# Design review: a nanobody against a flavobacterial Rieske domain-containing protein

The surface this nanobody covers is mostly loops, with a few strand and helix residues, and it mixes nonpolar side chains with charged ones. It belongs to a Rieske domain-containing protein from Flavobacteriia. All structures here are computed, so every binding effect is a prediction rather than a measurement.

Target sequence: MIKKTACLLLFSLLLNCSDTTNLANCIRSFNVSVVTDLNNPSLINAQTPGGFAELAGGNKGILLFNKNGTDFVAFDRFCPSNDCTTPMIFENRLLKCSCDDGTYSVDFGGAPQKDGFDCPAIEYRVTKNGSSIRISNF

Starting nanobody: QVQLVESGGGLVQAGGSLRLSCAASGSTSSLLLMGWYRQAPGKQRDFLAVIRKKGTAYYADSVKGRFTISRDNAKNTAYLQMNSLKVEDTAVYYCAALTSEDDPYLYWGQGTQVTVSS

The predicted pose of the binder on its target:
């Protein structure tokens, strides 16, 4: 199967050509369910707007970000281009890969900002019941 | 500074369609991402869709297949085409935009009401 433009875009990153270009070639997380509590001292910095915490779980750890004091989002720290063993760093509302130039917006579902990066950061659902937080992909 | 103005909201019957527009003005050359959120009464503001300057779009699972985001860079305008509308799509719809990598700011419009009647 040959899709020249899409193959070049995806396969320059993956080295394995398929005949179809699409986002299905992005790495997907396995099933994840992490339960924690905002009263946990490790989450102290996630209790304020703009604060965050780094949790175990997922492929390379989980970023829990407090958007505005009440709304949380969570992302895997796995570099979506799959070229990095080091978890992504969070800075200025962006998840950033250390092994490439990829940057991913936590405000827009992990969407990549720059040309040449097509796979979004892996997002997890965050549900809150009182101080209890569940981070899951289902 | 960037200002975002939504339009195209209103009342529509279930199963119908509606197209929202978001016109950006000001320092628009720095806009990298434009997108849409919605907020139903008593609920969180939910991410729906985003589009890059180059036209690649990303969607929340809840709206895939029904909503389409597009962008006209010459007009600095993003659009949200909403098809097969359901009563649960009733919400205030907000345009949002993210600027420059060096000093990223998240801008919000004032919102436009969409009401889907059964």
């Amino acid at each position: 199967m040959i899709k020249k433009t899409a193959c070049l875009l995806l396969f320059s990153l993956l080295l394995n050509c398929s005949d179809t270009t699409n986002l299905a070639n992005c790495i997907r997380s396995f099933n994840v369910s992490v339960v924690t509590d905002l009263n946990n001292p490790s989450l102290i910095n996630a209790q304020t707007p703009g604060g965050f915490a780094e949790l175990a779980g997922g492929n390379k750890g989980i970023l829990l970000f407090n958007k505005n004091g009440t709304d949380f989002v969570a992302f895997d720290r796995f570099c979506p281009s799959n070229d990095c063993t080091t978890p992504m760093i969070f800075e200025n509302r962006l998840l950033k890969c250390s092994c490439d130039d990829g940057t991913y917006s936590v405000d827009f579902g992990g969407a990549p900002q720059k040309d040449g990066f097509d796979c979004p950061a892996i997002e997890y659902r965050v549900t809150k019941n009182g101080s209890s937080i569940r981070i899951s992909n289902f | 500074q960037v200002q975002l103005v939504e339009s195209g909201g209103g009342l529509v019957q279930a199963g119908g369609s509606l197209r929202l527009s978001c016109a950006a003005s000001g320092s628009t050359s720095s806009l990298l991402l434009m997108g849409w959120y919605r907020q139903a009464p008593g609920k969180q503001r939910d991410f729906l869709a985003v589009i890059r300057k180059k036209g690649t779009a990303y969607y929340a699972d809840s709206v895939k297949g029904r909503f389409t985001i597009s962008r006209d860079n010459a007009k600095n305008t993003a659009y949200l085409q909403m098809n097969s509308l359901k009563v649960e799509d009733t919400a205030v719809y907000y345009c949002a935009a993210l600027t420059s990598e060096d000093d990223p700011y998240l801008y919000w419009g004032q919102g436009t009401q969409v009401t889907v009647s059964s």

Numbering is sequential along each chain and follows no antibody scheme. Initially, binder Leu33, Phe47, Val50, Ala96, Leu98 and Leu106 surround target Phe108, while CDR2 reaches along target Ala111 to Pro120. Each round mutates the parent sequence, meaning the best design so far.

## Round 1: Y58E + A97T

The predicted binding outlook for Y58E + A97T is negative, and the parent sequence stays. Binder Tyr58, in CDR2, touches target Leu23, Ala111, Pro112, Asp118 and Pro120 and hydrogen-bonds to the Asp118 backbone. Glutamate keeps only Ala111 and Pro120, and may be poorly suited near the acidic Asp118. Binder position 97 grazes target Phe108 either way.

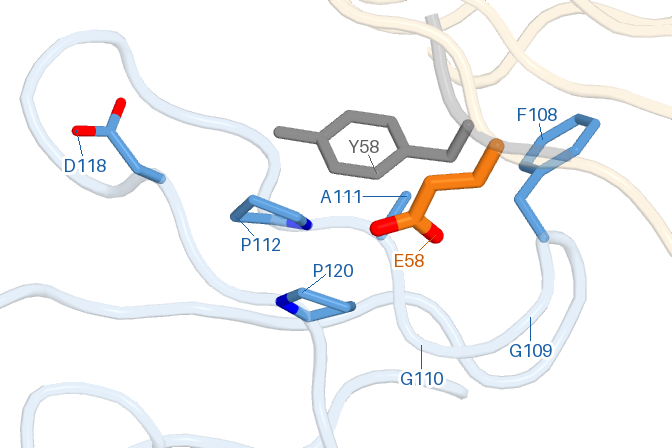
Y58E near target Ala111, Asp118 and Pro120, with the old side chain gray, the new one orange and target residues blue. In every panel, a dashed line is a polar contact in that particular model; the discussion ignores those that don't recur across predictions.

## Round 2: L33F + Y58M + L106M

Modelled binding after L33F + Y58M + L106M is far worse than that of the parent sequence. Binder Met58 gains target Gly109 but loses Leu23, Pro112 and Asp118, including the hydrogen bond. In CDR1, Phe33 extends to target Ala111, Pro112 and Gln113, while Met106 in CDR3 keeps leucine's partners. The missing tyrosine or crowding at position 33 could be responsible.

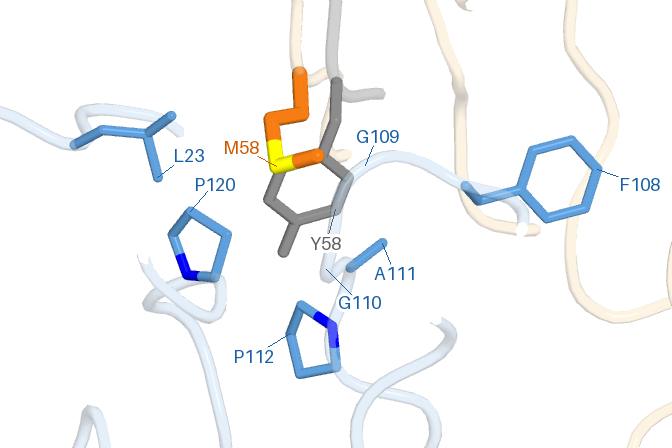
Y58M beside target Gly109, Ala111 and Pro120.

## Round 3: L33M + R52T

If L33M + R52T goes ahead, the parent sequence is expected to remain the better binder. Binder Arg52, in CDR2, forms a salt bridge with target Asp118 and hydrogen-bonds to the Lys114 and Phe117 backbones, whereas threonine only brushes Pro112. Binder Met33 adds target Ala111 and Gln113, though added contact need not mean better fit. Either mutation could carry the cost.

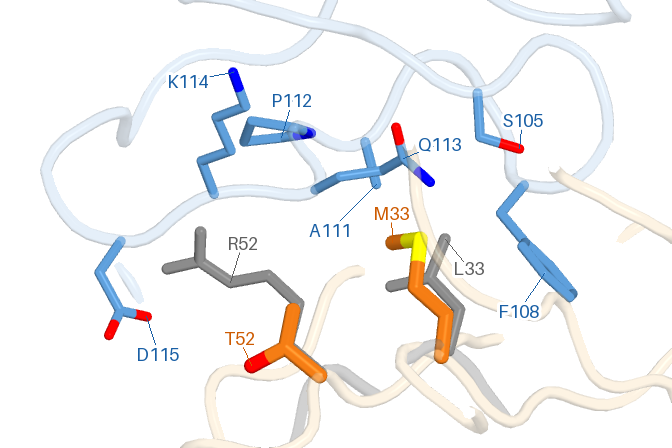
L33M + R52T with target Phe108, Pro112 and Gln113.

## Round 4: L33R + V50L

L33R + V50L appears to impair predicted binding severely. Both original binder residues lie against target Phe108, but the mutant cannot be placed reliably, so its contacts are unknown. Burying a charge beside that ring, or crowding it with a larger residue 50, is a plausible cause.

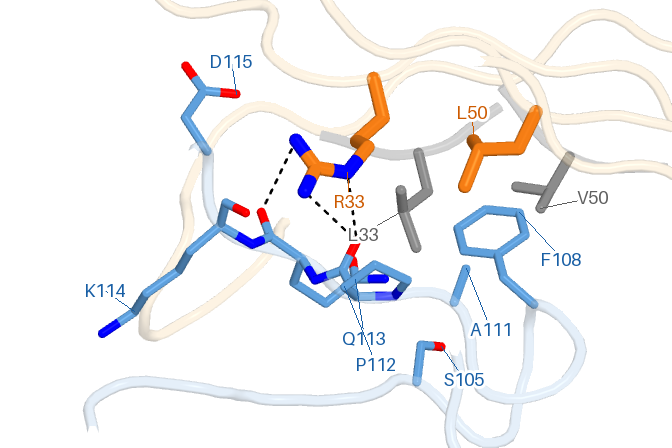
L33R + V50L with target Phe108, Ala111 and Gln113.

## Round 5: Y58R + P104Y

For Y58R + P104Y, the computed binding outlook is strongly negative. Binder Arg58 keeps target Pro120, hydrogen-bonds to the Gly109 backbone and pairs with Glu123. In CDR3, Tyr104 trades proline's contact with target Asn92 for Arg93, Leu94 and a hydrogen bond to Asp107. These gains may not repay the loss of Tyr58's broad face or Pro104's rigidity.

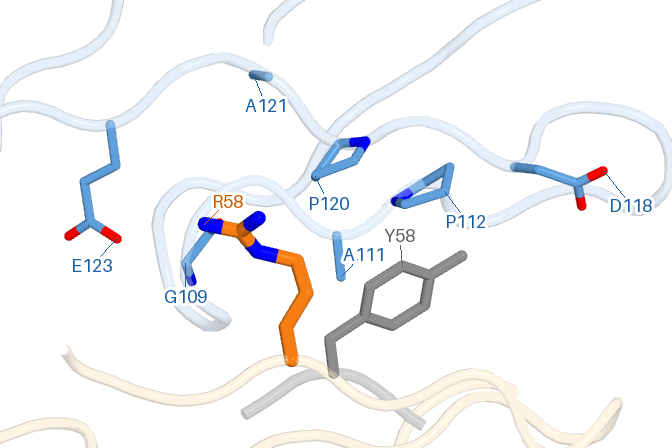
Y58R among target Gly109, Pro120 and Glu123.

## Round 6: L33M + R52S

After L33M + R52S, predicted binding is worse than that of the parent sequence, which is still the starting design. Binder Ser52 holds none of arginine's contacts, while Met33 spreads from target Phe108 to Ala111, Pro112 and Gln113. Because round 3 also contains L33M, the shorter residue 52 cannot be singled out.

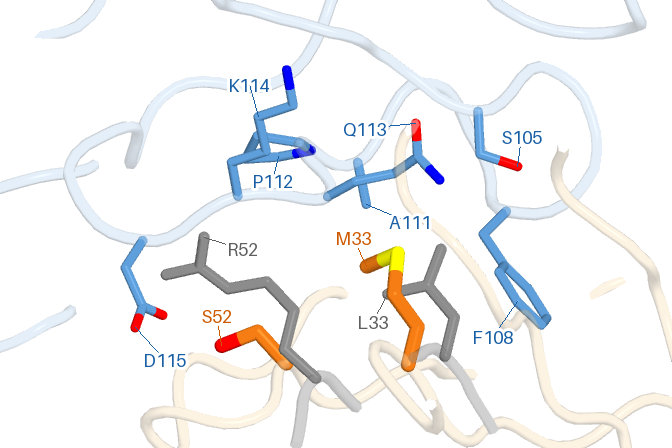
L33M + R52S near target Phe108, Gln113 and Lys114.

## Round 7: L98Q + Y105L

With L98Q + Y105L in place, the parent sequence is predicted to be outperformed, and both CDR3 mutations carry forward. Binder Gln98 retains leucine's contact with target Phe108 and adds hydrogen bonds to Ser105 and Asp107. An amide probably suits this polar border of the ring. Binder position 105 has no lasting contact before or after, although it could contribute indirectly.

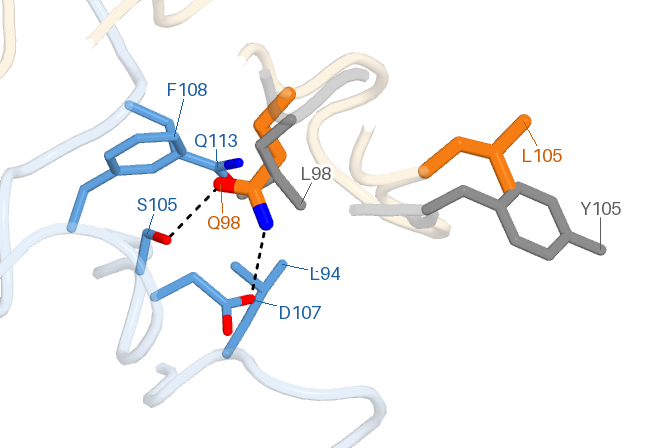
L98Q + Y105L with target Ser105, Asp107 and Phe108.

## Round 8: S30N + R52M

S30N + R52M appears to improve modelled binding, and both mutations join the parent sequence. Binder Met52 gives up arginine's salt bridge and hydrogen bonds to rest against target Pro112 and Lys114. Binder Lys54 picks up the bond to the target's Phe117 backbone, which may help make arginine dispensable. Position 30, in CDR1, stays off the interface.

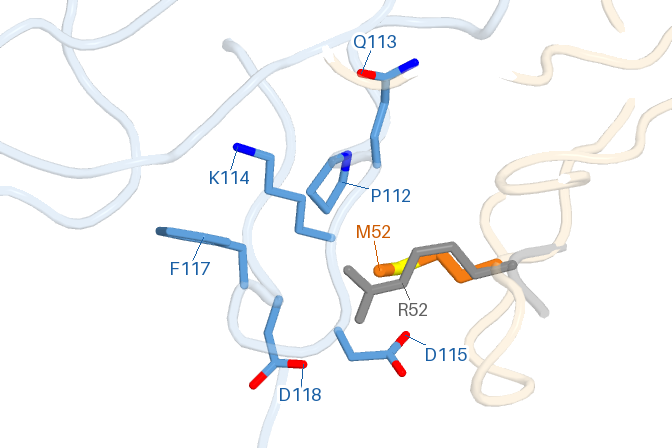
R52M beside target Pro112, Lys114 and Phe117.

## Round 9: D103L + P104K + L106I

The binding outlook predicted for D103L + P104K + L106I is sharply negative. Binder Leu103 reaches target Gln113, Lys104 loses proline's contact with target Leu94, and Ile106 keeps leucine's partners. Elsewhere, binder Leu33, Tyr37 and Met52 lose their packing against target Gln113, Phe108 and Lys114, respectively. This suggests that the altered CDR3 disturbs the wider fit.

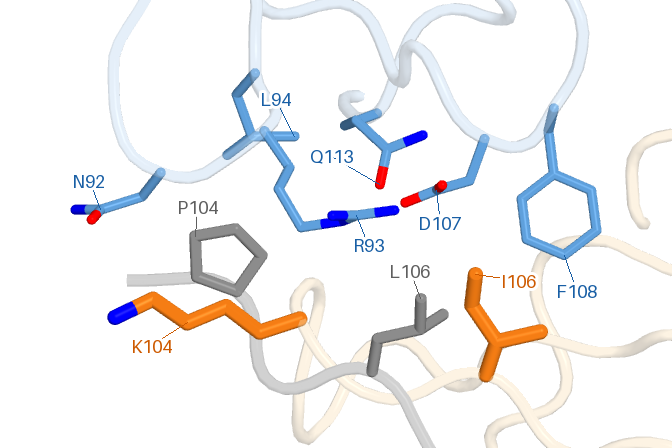
P104K + L106I near target Asn92, Leu94 and Phe108.

## Round 10: L33T + D103T

Computed binding after L33T + D103T falls far below that of the parent sequence. Binder Thr33 still meets target Phe108 but replaces packing against Gln113 with a hydrogen bond, and binder Lys54 loses its backbone bond. Position 103 skims target Asn92 as before. A small polar residue 33 probably encloses the ring less well.

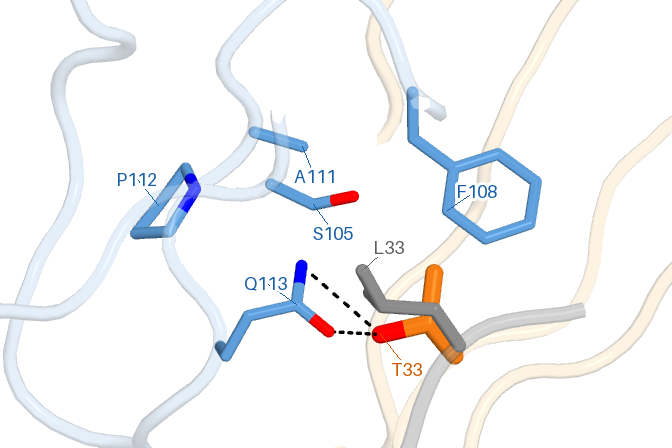
L33T beside target Phe108 and Gln113.

## Round 11: L33M + M52T + S100T

If L33M + M52T + S100T is made, the parent sequence remains the better predicted binder. Binder Met33 adds target Ala111, Thr52 retains only a trace of methionine's packing, and position 100 stays unengaged. Binder Lys54 loses its bonds to target Phe117 and Asp118, and binder Tyr58 leaves target Pro120, suggesting a loosened CDR2.

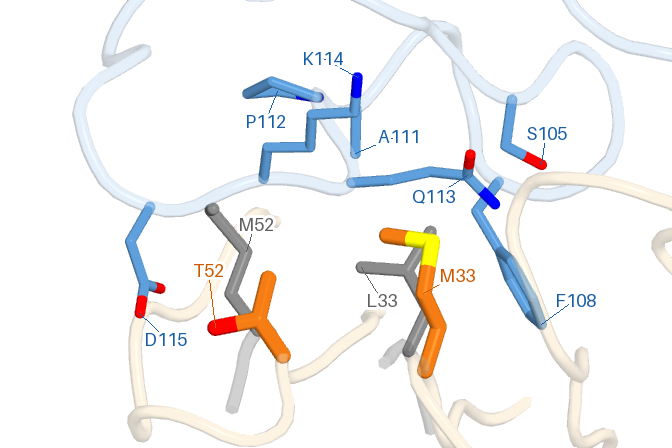
L33M + M52T with target Phe108, Ala111 and Pro112.

## Round 12: L32D + G35A

L32D + G35A appears to weaken predicted binding. In CDR1, Asp32 nearly loses leucine's contact with target Gln113, while Ala35 meets Phe108 more fully than glycine does. Binder Val50 gains target Ala111, and binder Met52 loses target Lys114. Reduced nonpolar contact at position 32 or crowding at 35 could explain the result.

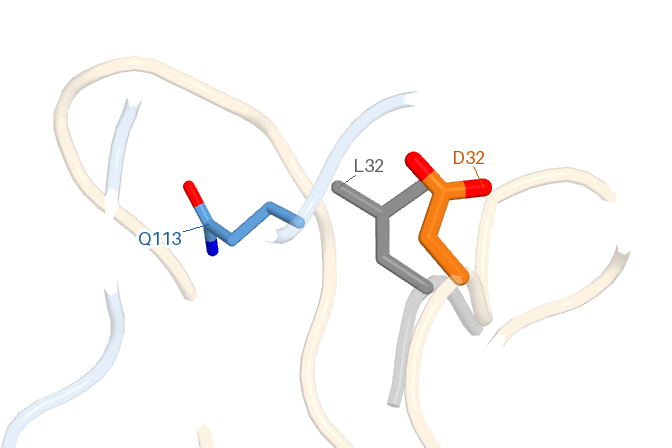
L32D next to target Gln113.

## Round 13: L31I + M52A

The modelled binding outlook for L31I + M52A is about neutral, so the parent sequence stays. Binder position 31 makes no stable contact either way. Binder Ala52 loses target Lys114 and only grazes Pro112, and binder Lys54 loses its backbone bond. This tolerance suggests that L33M contributes to the setbacks in rounds 3, 6 and 11, although it is never tested alone.

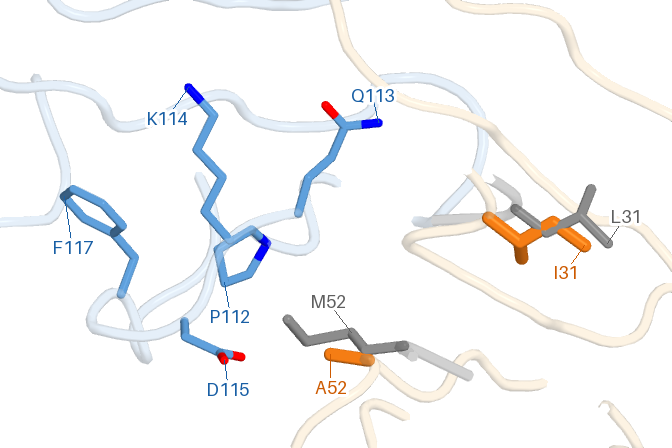
L31I + M52A with target Pro112, Lys114 and Phe117.

## Round 14: L32V + T99L + D102E

Predicted binding after L32V + T99L + D102E is better than that of the parent sequence, and all three carry forward. Binder Val32 keeps target Gln113, while Leu99 and Glu102 make no persistent contact. Their neighbour Glu101 gains packing against target Leu94 and a salt bridge with Lys96. Binder Leu33 also gains target Ala111, though binder Met52 loses target Lys114. The benefit may come indirectly from a repositioned CDR3.

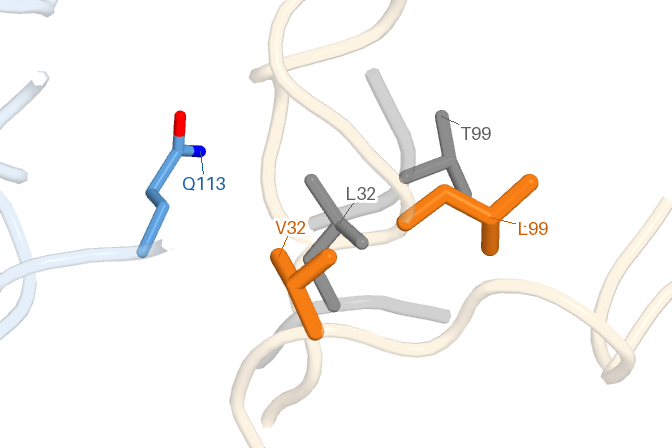
L32V + T99L with target Gln113.

## Round 15: L33S + V50I + G55M

If L33S + V50I + G55M goes ahead, the parent sequence is expected to be the far better binder. In the parent, Leu33 and Val50 flank target Phe108, and Gly55 brushes target Ser18. The mutant has no dependable docking arrangement, so contacts cannot explain the result, though serine may leave the pocket poorly filled.

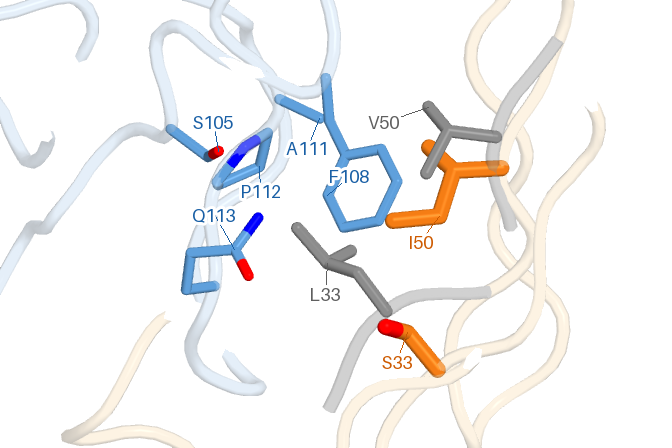
L33S + V50I with target Phe108, Ala111 and Gln113.

## The resulting design

The best design carries S30N + L32V + R52M + L98Q + T99L + D102E + Y105L. It is predicted to bind far better than the start, with a confidently modelled interface.

Final sequence: QVQLVESGGGLVQAGGSLRLSCAASGSTSNLVLMGWYRQAPGKQRDFLAVIMKKGTAYYADSVKGRFTISRDNAKNTAYLQMNSLKVEDTAVYYCAAQLSEEDPLLYWGQGTQVTVSS

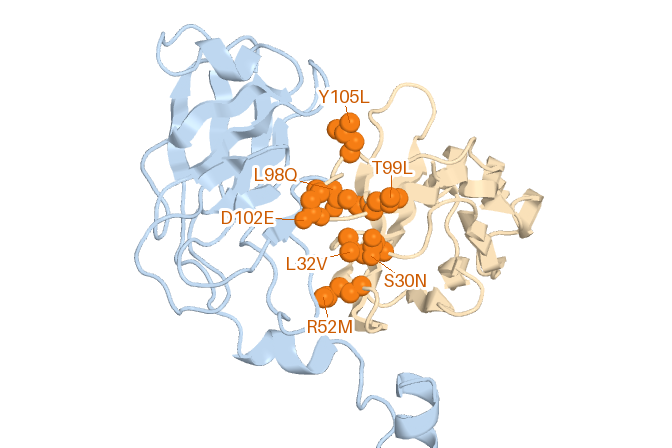
The final complex, with the target pale blue, the binder pale orange and side chains that differ from the start as orange spheres.

## What this target wants

The predictions favor a largely nonpolar pocket around target Phe108, built from binder Leu33, Tyr37, Phe47, Val50, Ala96 and Leu106. At its edge, they favor a hydrogen-bonding side chain such as Gln98, which reaches target Ser105 and Gln113 in the final model.

In CDR2, the favored design lays aromatic Tyr58 across target Pro112 and Pro120 and pairs positive Lys54 with target Asp118. Position 52 needs no charge and accepts methionine or alanine. In CDR3, acidic Glu101 meets target Lys96 and Lys114, and Pro104 covers target Asn92 and Leu94.

The predictions argue against replacing binder Leu33, Val50, Tyr58 or Pro104. Every design that does so fares worse, though always with other mutations present, and even new contacts do not rescue those designs.